# Shaping a minibinder for ribosome recycling factor

The target, ribosome recycling factor from Katanobacteria: MIDTMLSDAQKKFESTKSYLTQELAIMRTSQISPALIQDVEVPAYGGTYPLKELGAISLSDVSTLVVQVWDQSVIDGIAKALTEAQLGSPPSVDGTIIRISIPSMSKEQRENMVKVVKQKSEEAKIAVRNIRQEKNKSFDEMEENGKISEDENARAKKDLQQMVDDCTKEIDTLRDTKTDALLL

The starting design, a 92-residue minibinder: GVDEEFERIRREYPEFFPEEFEESLERIKRRYARIELTFREVADLLLAYQEWGERNFGGDPEKEERFFRFLQELASLAARLFRENLAARAAQ

The two are predicted to dock like this:
Amino acid sequence: MIDTMLSDAQKKFESTKSYLTQELAIMRTSQISPALIQDVEVPAYGGTYPLKELGAISLSDVSTLVVQVWDQSVIDGIAKALTEAQLGSPPSVDGTIIRISIPSMSKEQRENMVKVVKQKSEEAKIAVRNIRQEKNKSFDEMEENGKISEDENARAKKDLQQMVDDCTKEIDTLRDTKTDALLL
Amino acid sequence: GVDEEFERIRREYPEFFPEEFEESLERIKRRYARIELTFREVADLLLAYQEWGERNFGGDPEKEERFFRFLQELASLAARLFRENLAARAAQ
């Protein structure tokens, strides 16, 4: 009864953290890496393949990604797919090498993204507090109906609060880690 | 032949043929000979090599450059073998 309720709460806390992690991961940082383009879908060989399977992706300098294409026959497909990905500039094709220059973010753009990180993190904390409120209400109803004692209710609420505190600390860590990455 | 082409790369880049890739390389040759080579098999080999190179030579620019030259030669050969098999299957 109480154990089932706390287990359910933990699953919801994990879902909240997973969602925030996902939302922060798709936000562009100032740091350019192959991860930005490696999963771009490319029509090739009668199918569709992620870019990382069609060539080696490396960083030429702080703002330029280089794709060394394995097979010349798929170059046009790759270039079209990268153009459609709207990376800020068109790809440049030179033989079997494709270069993409990614515009750097301004200080103002980085600061605006930090504001978004803080907003998403606060939304996650609100979701956590709502879960706590829902479970605390359920524990009160169980006590009122005689299903648990006053002491059991108090212990369940204490255990739930510890879980909330742990989740909130992890949310703060996710926020701070992403904020630091954006301000580099 | 195919054996000779792989052997040329091995002679120039002997340090890039650890035991863990020997089975995969022999599989590429066997699948090509049977006109069964798929792009997945080529891609899996090249992705595994890229990960191995990053683990073993990441942070060493001279070794990284040499490894990329090797990988380009290996990839060019493997891609050609796949294209030949694809064309052979289409001609049936």
């Amino acid at each position: 009864m109480i154990d089932t309720m706390l287990s359910d709460a933990q699953k919801k806390f994990e879902s909240t953290k997973s969602y925030l992690t996902q939302e922060l991961a798709i936000m562009r940082t100032s740091q350019i890496s192959p991860a930005l383009i490696q999963d771009v879908e490319v029509p090739a060989y009668g199918g569709t393949y992620p870019l990382k399977e069609l060539g080696a992706i490396s960083l030429s300098d702080v703002s330029t990604l280089v794709v060394q294409v394995w097979d010349q026959s798929v170059i046009d497909g790759i270039a079209k797919a990268l153009t459609e990905a709207q990376l800020g500039s068109p790809p440049s094709v030179d033989g079997t090498i494709i270069r993409i220059s990614i515009p750097s973010m301004s200080k103002e753009q980085r600061e605006n993204m930090v504001k978004v990180v803080k907003q998403k993190s606060e939304e996650a904390k609100i979701a956590v507090r709502n879960i706590r409120q829902e479970k605390n209400k359920s524990f009160d109803e169980m006590e009122e109906n005689g299903k648990i004692s006053e002491d059991e209710n108090a212990r369940a609420k204490k255990d739930l609060q510890q879980m909330v505190d742990d989740c909130t600390k992890e949310i703060d860590t996710l926020r701070d880690t992403k904020t630091d990455a954006l301000l580099l | 032949g195919v054996d000779e082409e792989f052997e040329r790369i091995r002679r120039e880049y002997p340090e890039f043929f650890p035991e863990e890739f020997e089975e995969s390389l022999e599989r590429i040759k066997r699948r090509y000979a049977r006109i069964e080579l798929t792009f997945r098999e080529v891609a899996d080999l090249l992705l595994a090599y890229q990960e191995w190179g990053e683990r073993n030579f990441g942070g060493d620019p001279e070794k990284e450059e040499r490894f990329f030259r090797f990988l380009q030669e290996l990839a060019s050969l493997a891609a050609r073998l796949f294209r030949e098999n694809l064309a052979a299957r289409a001609a049936q």

## The site

Binder helices 3 and 4 cover a patch that includes the target's loop residues Tyr45, Trp70 and Asp71, helical residues Lys52, Glu53 and Leu54, and strand residues Tyr49, Ala56 and Gln68. All structures and binding effects here are computed estimates, untested by experiment.

Each mutant makes its swaps in the best design so far and is compared with it.

## The rim of the interface

Q: Arginine 40 to lysine with glutamine 50 to lysine: keep or toss?

A: Toss; predicted binding is far worse. On helix 3, Arg40 forms a salt bridge with target Glu53, while Gln50 grazes target Lys52, Ala56 and Trp70. The mutant has no reliable bound pose. Lys40 may bridge poorly, or Lys50 may repel target Lys52; the two effects cannot be separated.

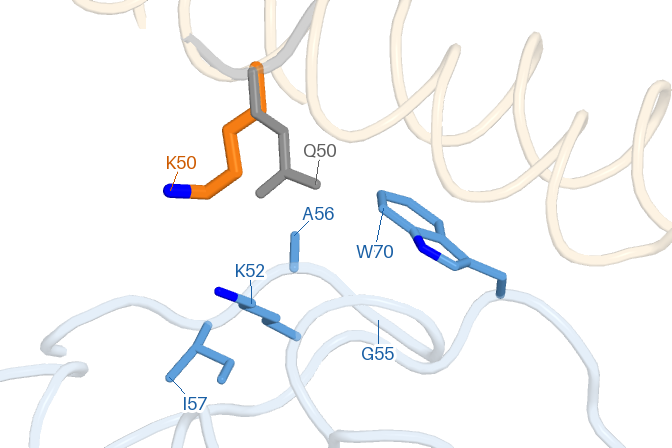
Glutamine 50 to lysine, laid onto the earlier pose near target Lys52, Ala56 and Trp70, with the old side chain gray, the new one orange and target residues blue. The close-ups each come from a single predicted structure, whose polar contacts are dashed; the text follows the consensus of the predictions, so the two can differ.

Q: What would you expect from phenylalanine 68 to tyrosine?

A: Expect weaker binding. Phe68, on helix 4, only brushes target Ala56. With tyrosine the placement becomes uncertain, perhaps because the added hydroxyl lacks room or a partner.

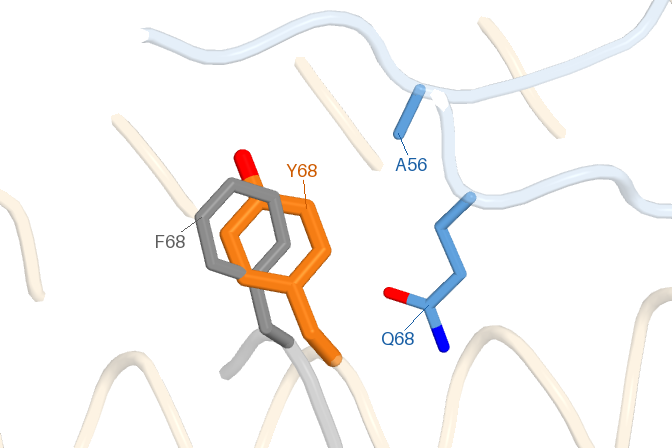
Phenylalanine 68 to tyrosine, with target Ala56 and Gln68.

Q: Imagine changing only alanine 79 to tryptophan. How would affinity compare?

A: Predicted affinity is lower. Ala79, on helix 4, rests against target Asp71. No dependable pose emerges with tryptophan, whose broad, rigid ring may not fit here.

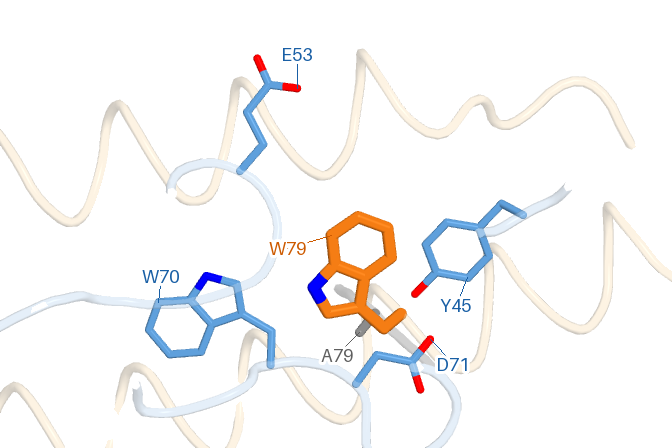
Alanine 79 to tryptophan, with target Tyr45, Glu53, Trp70 and Asp71.

Q: Does leucine 47 to phenylalanine with glutamine 72 to glutamate outperform the best design so far?

A: No, it is predicted to bind far worse. Leu47 on helix 3 lies against target Lys52, and Gln72 on helix 4 hydrogen-bonds to target Gln68. The mutant docks unconvincingly. Either the larger ring or the loss of glutamine's hydrogen-bond donor could be responsible.

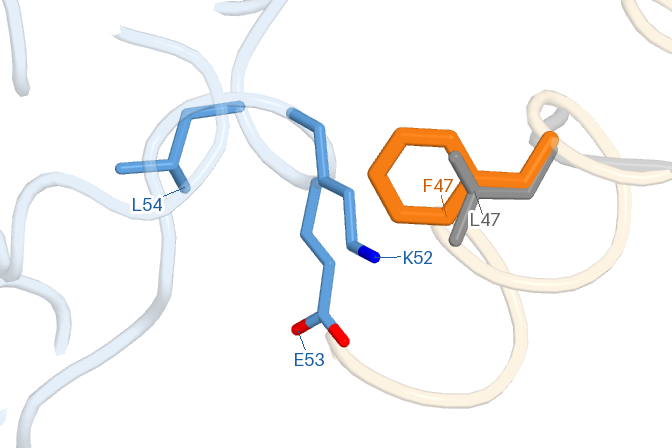
Leucine 47 to phenylalanine, laid onto the earlier pose near target Lys52, Glu53 and Leu54.

## Around target Tyr45 and Trp70

Q: Is binding preserved with alanine 79 to methionine?

A: Preserved and greatly improved, by prediction. Where alanine reaches only target Asp71, methionine also packs against target Tyr45 and Trp70. Its slim, flexible chain probably fills space that alanine leaves empty and tryptophan cannot fit. This swap is carried forward.

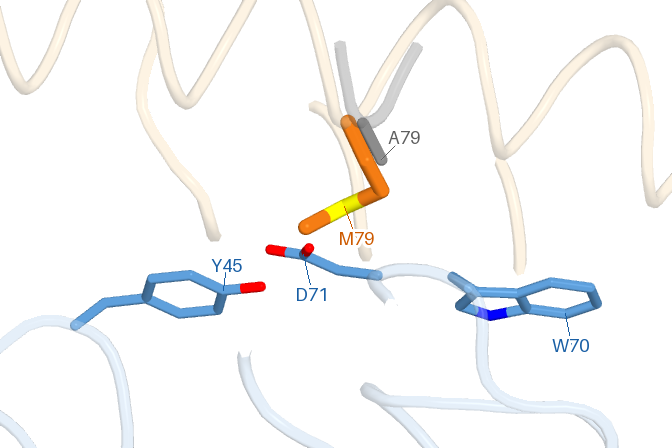
Alanine 79 to methionine, with target Tyr45, Trp70 and Asp71.

Q: Is the leucine 47 to phenylalanine mutant a stronger or weaker binder?

A: Much weaker, as modeled. Leucine's contact with target Lys52 disappears, and phenylalanine finds no lasting replacement. This swap is harmful alone, so it may also explain the earlier double mutant.

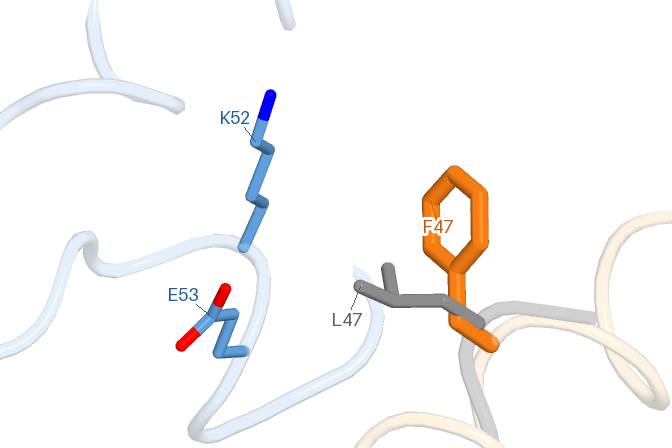
Leucine 47 to phenylalanine, with target Lys52 and Glu53.

Q: Methionine 79 to leucine with arginine 83 to methionine: keep or toss?

A: Toss; predicted binding worsens. Leu79 keeps target Trp70 but loses Tyr45 and Asp71. Further along helix 4, Met83 touches target Tyr45 but gives up arginine's salt bridge to target Asp71. Both swaps let go of that aspartate, and either may matter.

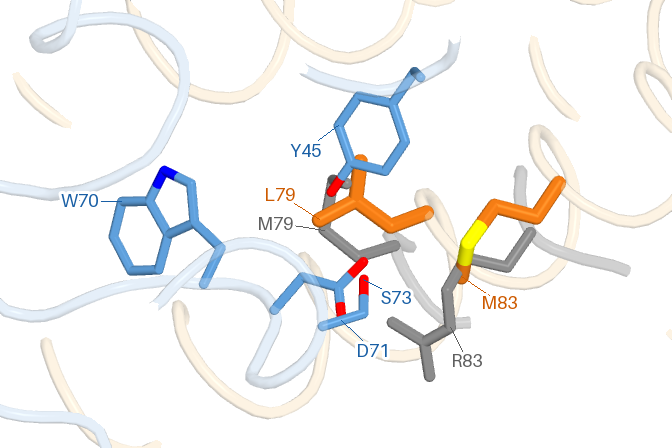
Methionine 79 to leucine and arginine 83 to methionine, with target Tyr45, Trp70, Asp71 and Ser73.

Q: What would you expect from leucine 71 to isoleucine?

A: Expect weaker binding. Leu71, on helix 4, packs against target Trp70, which isoleucine hardly reaches. Both are hydrophobic and equal in size, so branching nearer the backbone probably spoils the fit.

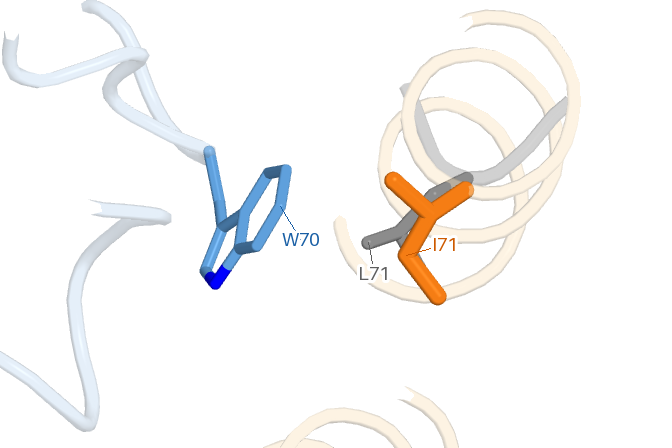
Leucine 71 to isoleucine, with target Trp70.

Q: Imagine changing only phenylalanine 39 to valine. How would affinity compare?

A: Predicted affinity is far lower. From helix 3, Phe39 spans target Tyr45, Tyr49, Glu53 and Leu54; valine retains only Tyr49. Binder Leu71 also loses target Trp70. Leu47 gains contact with target Ala56 and Trp70, and Arg83 with target Tyr45, but these apparently cannot replace the ring.

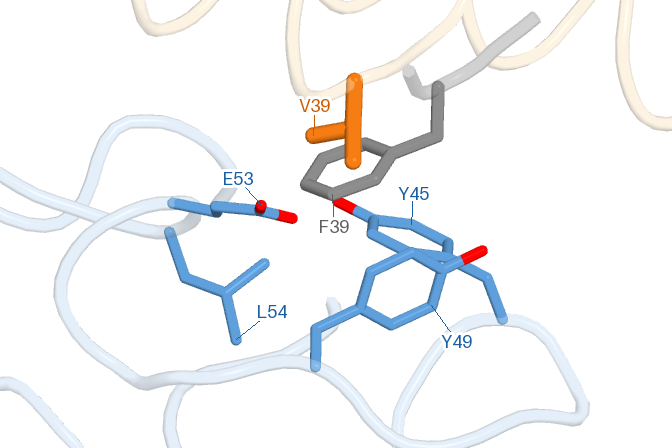
Phenylalanine 39 to valine, with target Tyr45, Tyr49, Glu53 and Leu54.

Q: Does leucine 71 to glutamate outperform the best design so far?

A: No, its predicted binding is far worse, and its pose is uncertain. Burying a charge against target Trp70 is probably costly. Together with isoleucine, this suggests the position needs both nonpolar character and leucine's shape.

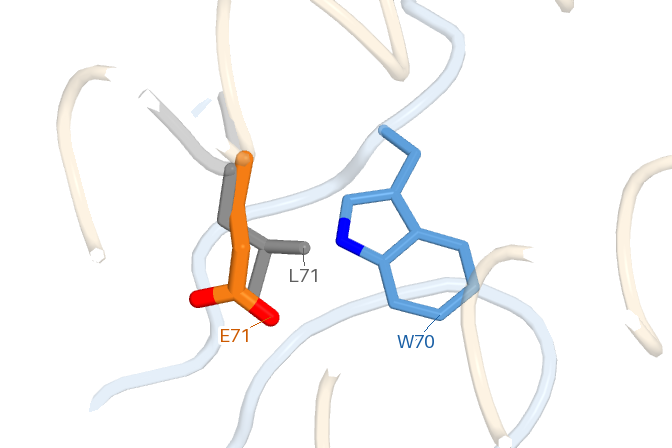
Leucine 71 to glutamate, with target Trp70.

Q: Is binding preserved with phenylalanine 68 to methionine plus alanine 75 to glycine?

A: Preserved and improved, according to the prediction. Phe68 by now packs against target Gln68; Met68 instead makes a backbone hydrogen bond with it. Also on helix 4, Gly75 only skims target Trp70, which alanine packs against. Gln72 gains a hydrogen bond to the backbone of target Val69, and Arg83 picks up target Tyr45 as Met79 loses it. The helix may settle differently, though neither swap can be credited alone. Both are carried forward.

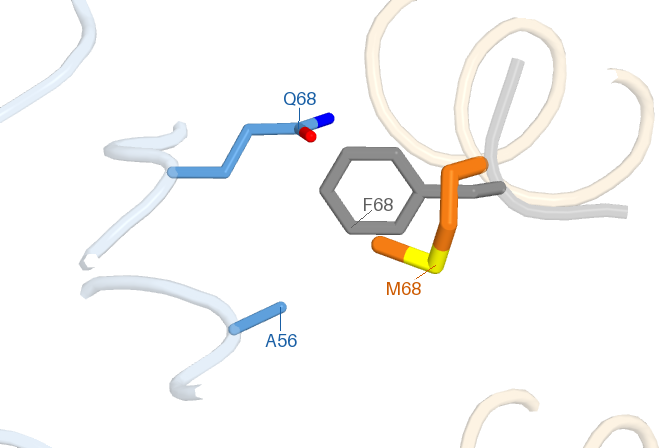
Phenylalanine 68 to methionine, with target Ala56 and Gln68.

## Helix 3 along target Glu53 and Ala56

Q: Is the glutamine 50 to glutamate mutant a stronger or weaker binder?

A: Far weaker, by prediction. Gln50 now sits against target Ala56, whereas Glu50 meets target Gly46 in a different binding pose. Given the earlier lysine mutant, a neutral residue may suit this spot, although that mutant carries a second swap.

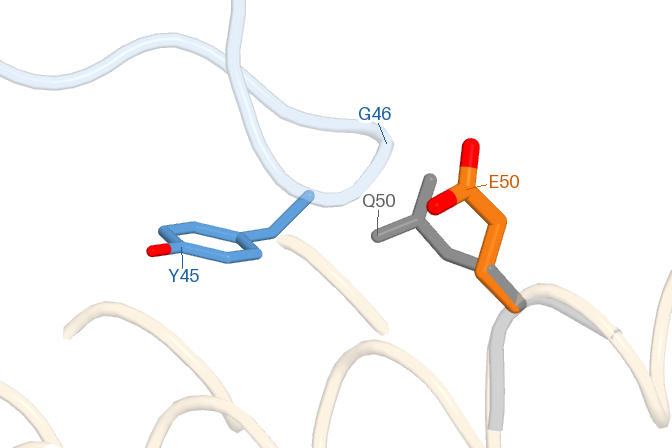
Glutamine 50 to glutamate, with the old binder laid onto the new pose near target Tyr45 and Gly46.

Q: Alanine 43 to proline: keep or toss?

A: Toss; predicted binding is much worse. Both residues pack against target Glu53, so the contacts do not explain the loss. Proline lacks a backbone NH and may distort helix 3.

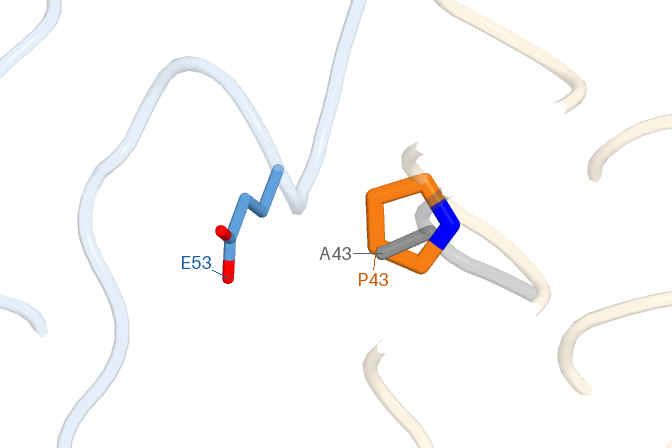
Alanine 43 to proline, with target Glu53.

Q: What would you expect from alanine 43 to glycine?

A: Expect much weaker binding. Without alanine's methyl group, the position has no steady contact with target Glu53. Glycine, like proline, may also destabilize the helix.

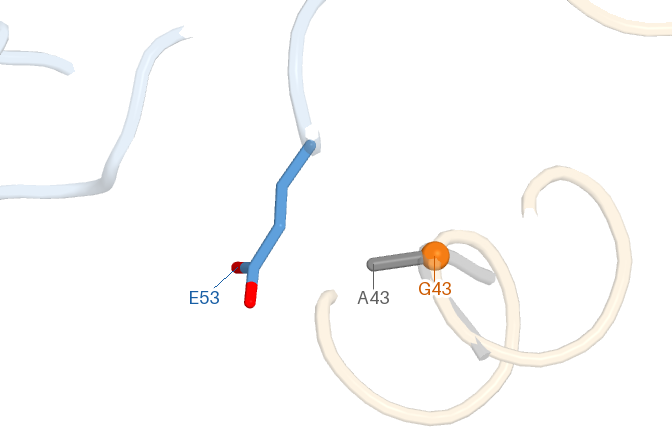
Alanine 43 to glycine, with target Glu53.

Q: Imagine phenylalanine 39 to tyrosine combined with glutamine 72 to valine. How would affinity compare?

A: Predicted affinity is roughly unchanged. Tyr39 keeps the ring's contacts and adds a hydrogen bond to target Glu53. Val72 still touches target Gln68 but loses the hydrogen bonds to it and to target Val69. Binder Met68 trades its backbone hydrogen bond for packing against target Ala56 and Gln68. Gains and losses may cancel, and neither swap is carried forward.

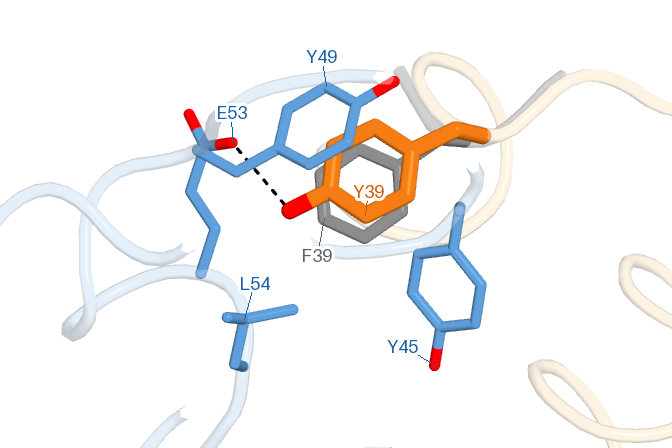
Phenylalanine 39 to tyrosine, with target Tyr45, Tyr49, Glu53 and Leu54.

Q: Does arginine 40 to asparagine outperform the best design so far?

A: No, it is predicted to bind far worse, with no trustworthy pose. Short, neutral asparagine cannot form the salt bridge to target Glu53. The earlier lysine mutant hints that charge alone may not suffice, though its second swap leaves that open.

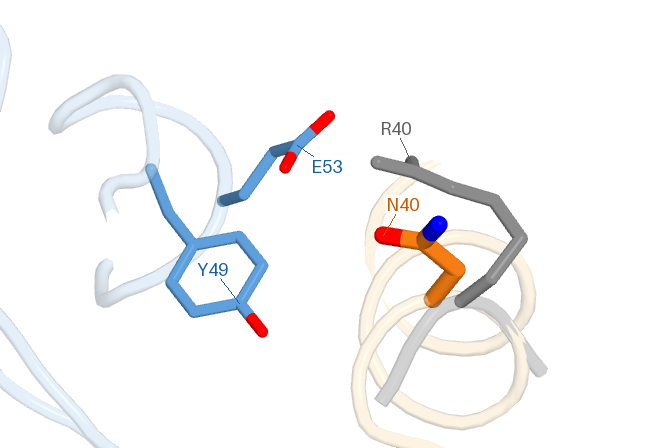
Arginine 40 to asparagine, laid onto the earlier pose near target Tyr49 and Glu53.

## What this target wants

The best design overall carries alanine 79 to methionine, phenylalanine 68 to methionine and alanine 75 to glycine. It has a confidently modeled interface and is predicted to bind far better than the start.

Its sequence: GVDEEFERIRREYPEFFPEEFEESLERIKRRYARIELTFREVADLLLAYQEWGERNFGGDPEKEERFMRFLQELGSLAMRLFRENLAARAAQ

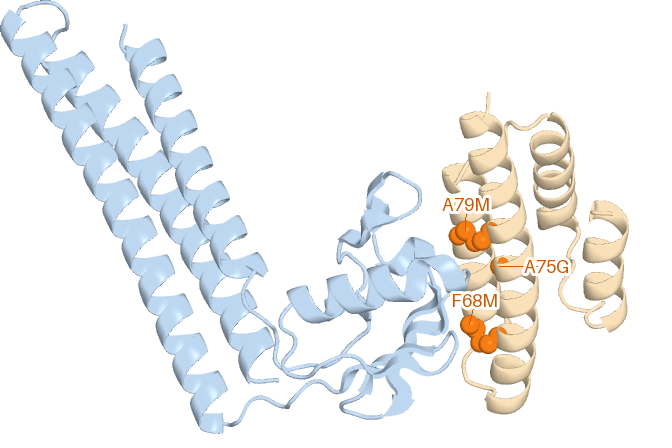
The final complex, with the target pale blue, the binder pale orange and side chains that differ from the start as orange spheres.

On helix 3, the predictions favor an aromatic ring at 39, with Arg40 and Ala43 meeting target Glu53 and neutral Gln50 against target Ala56. Leucine is preferred to phenylalanine at 47, even though it makes no clear contact in the final model.

On helix 4, they favor Leu71 and flexible Met79 against target Trp70, with Arg83 bridging to target Asp71. Met68 and Gly75 are supported only as a pair. Gln72 hydrogen-bonds to target Gln68 and Val69, but can give way to valine when Tyr39 is present. Binder Leu46 on target Trp70, and Phe82 and Leu86 on target Tyr45, also contribute contacts but remain untested.

The predictions argue against valine at 39, asparagine at 40, proline or glycine at 43, glutamate at 50 or 71, isoleucine at 71, tyrosine at 68 and tryptophan at 79.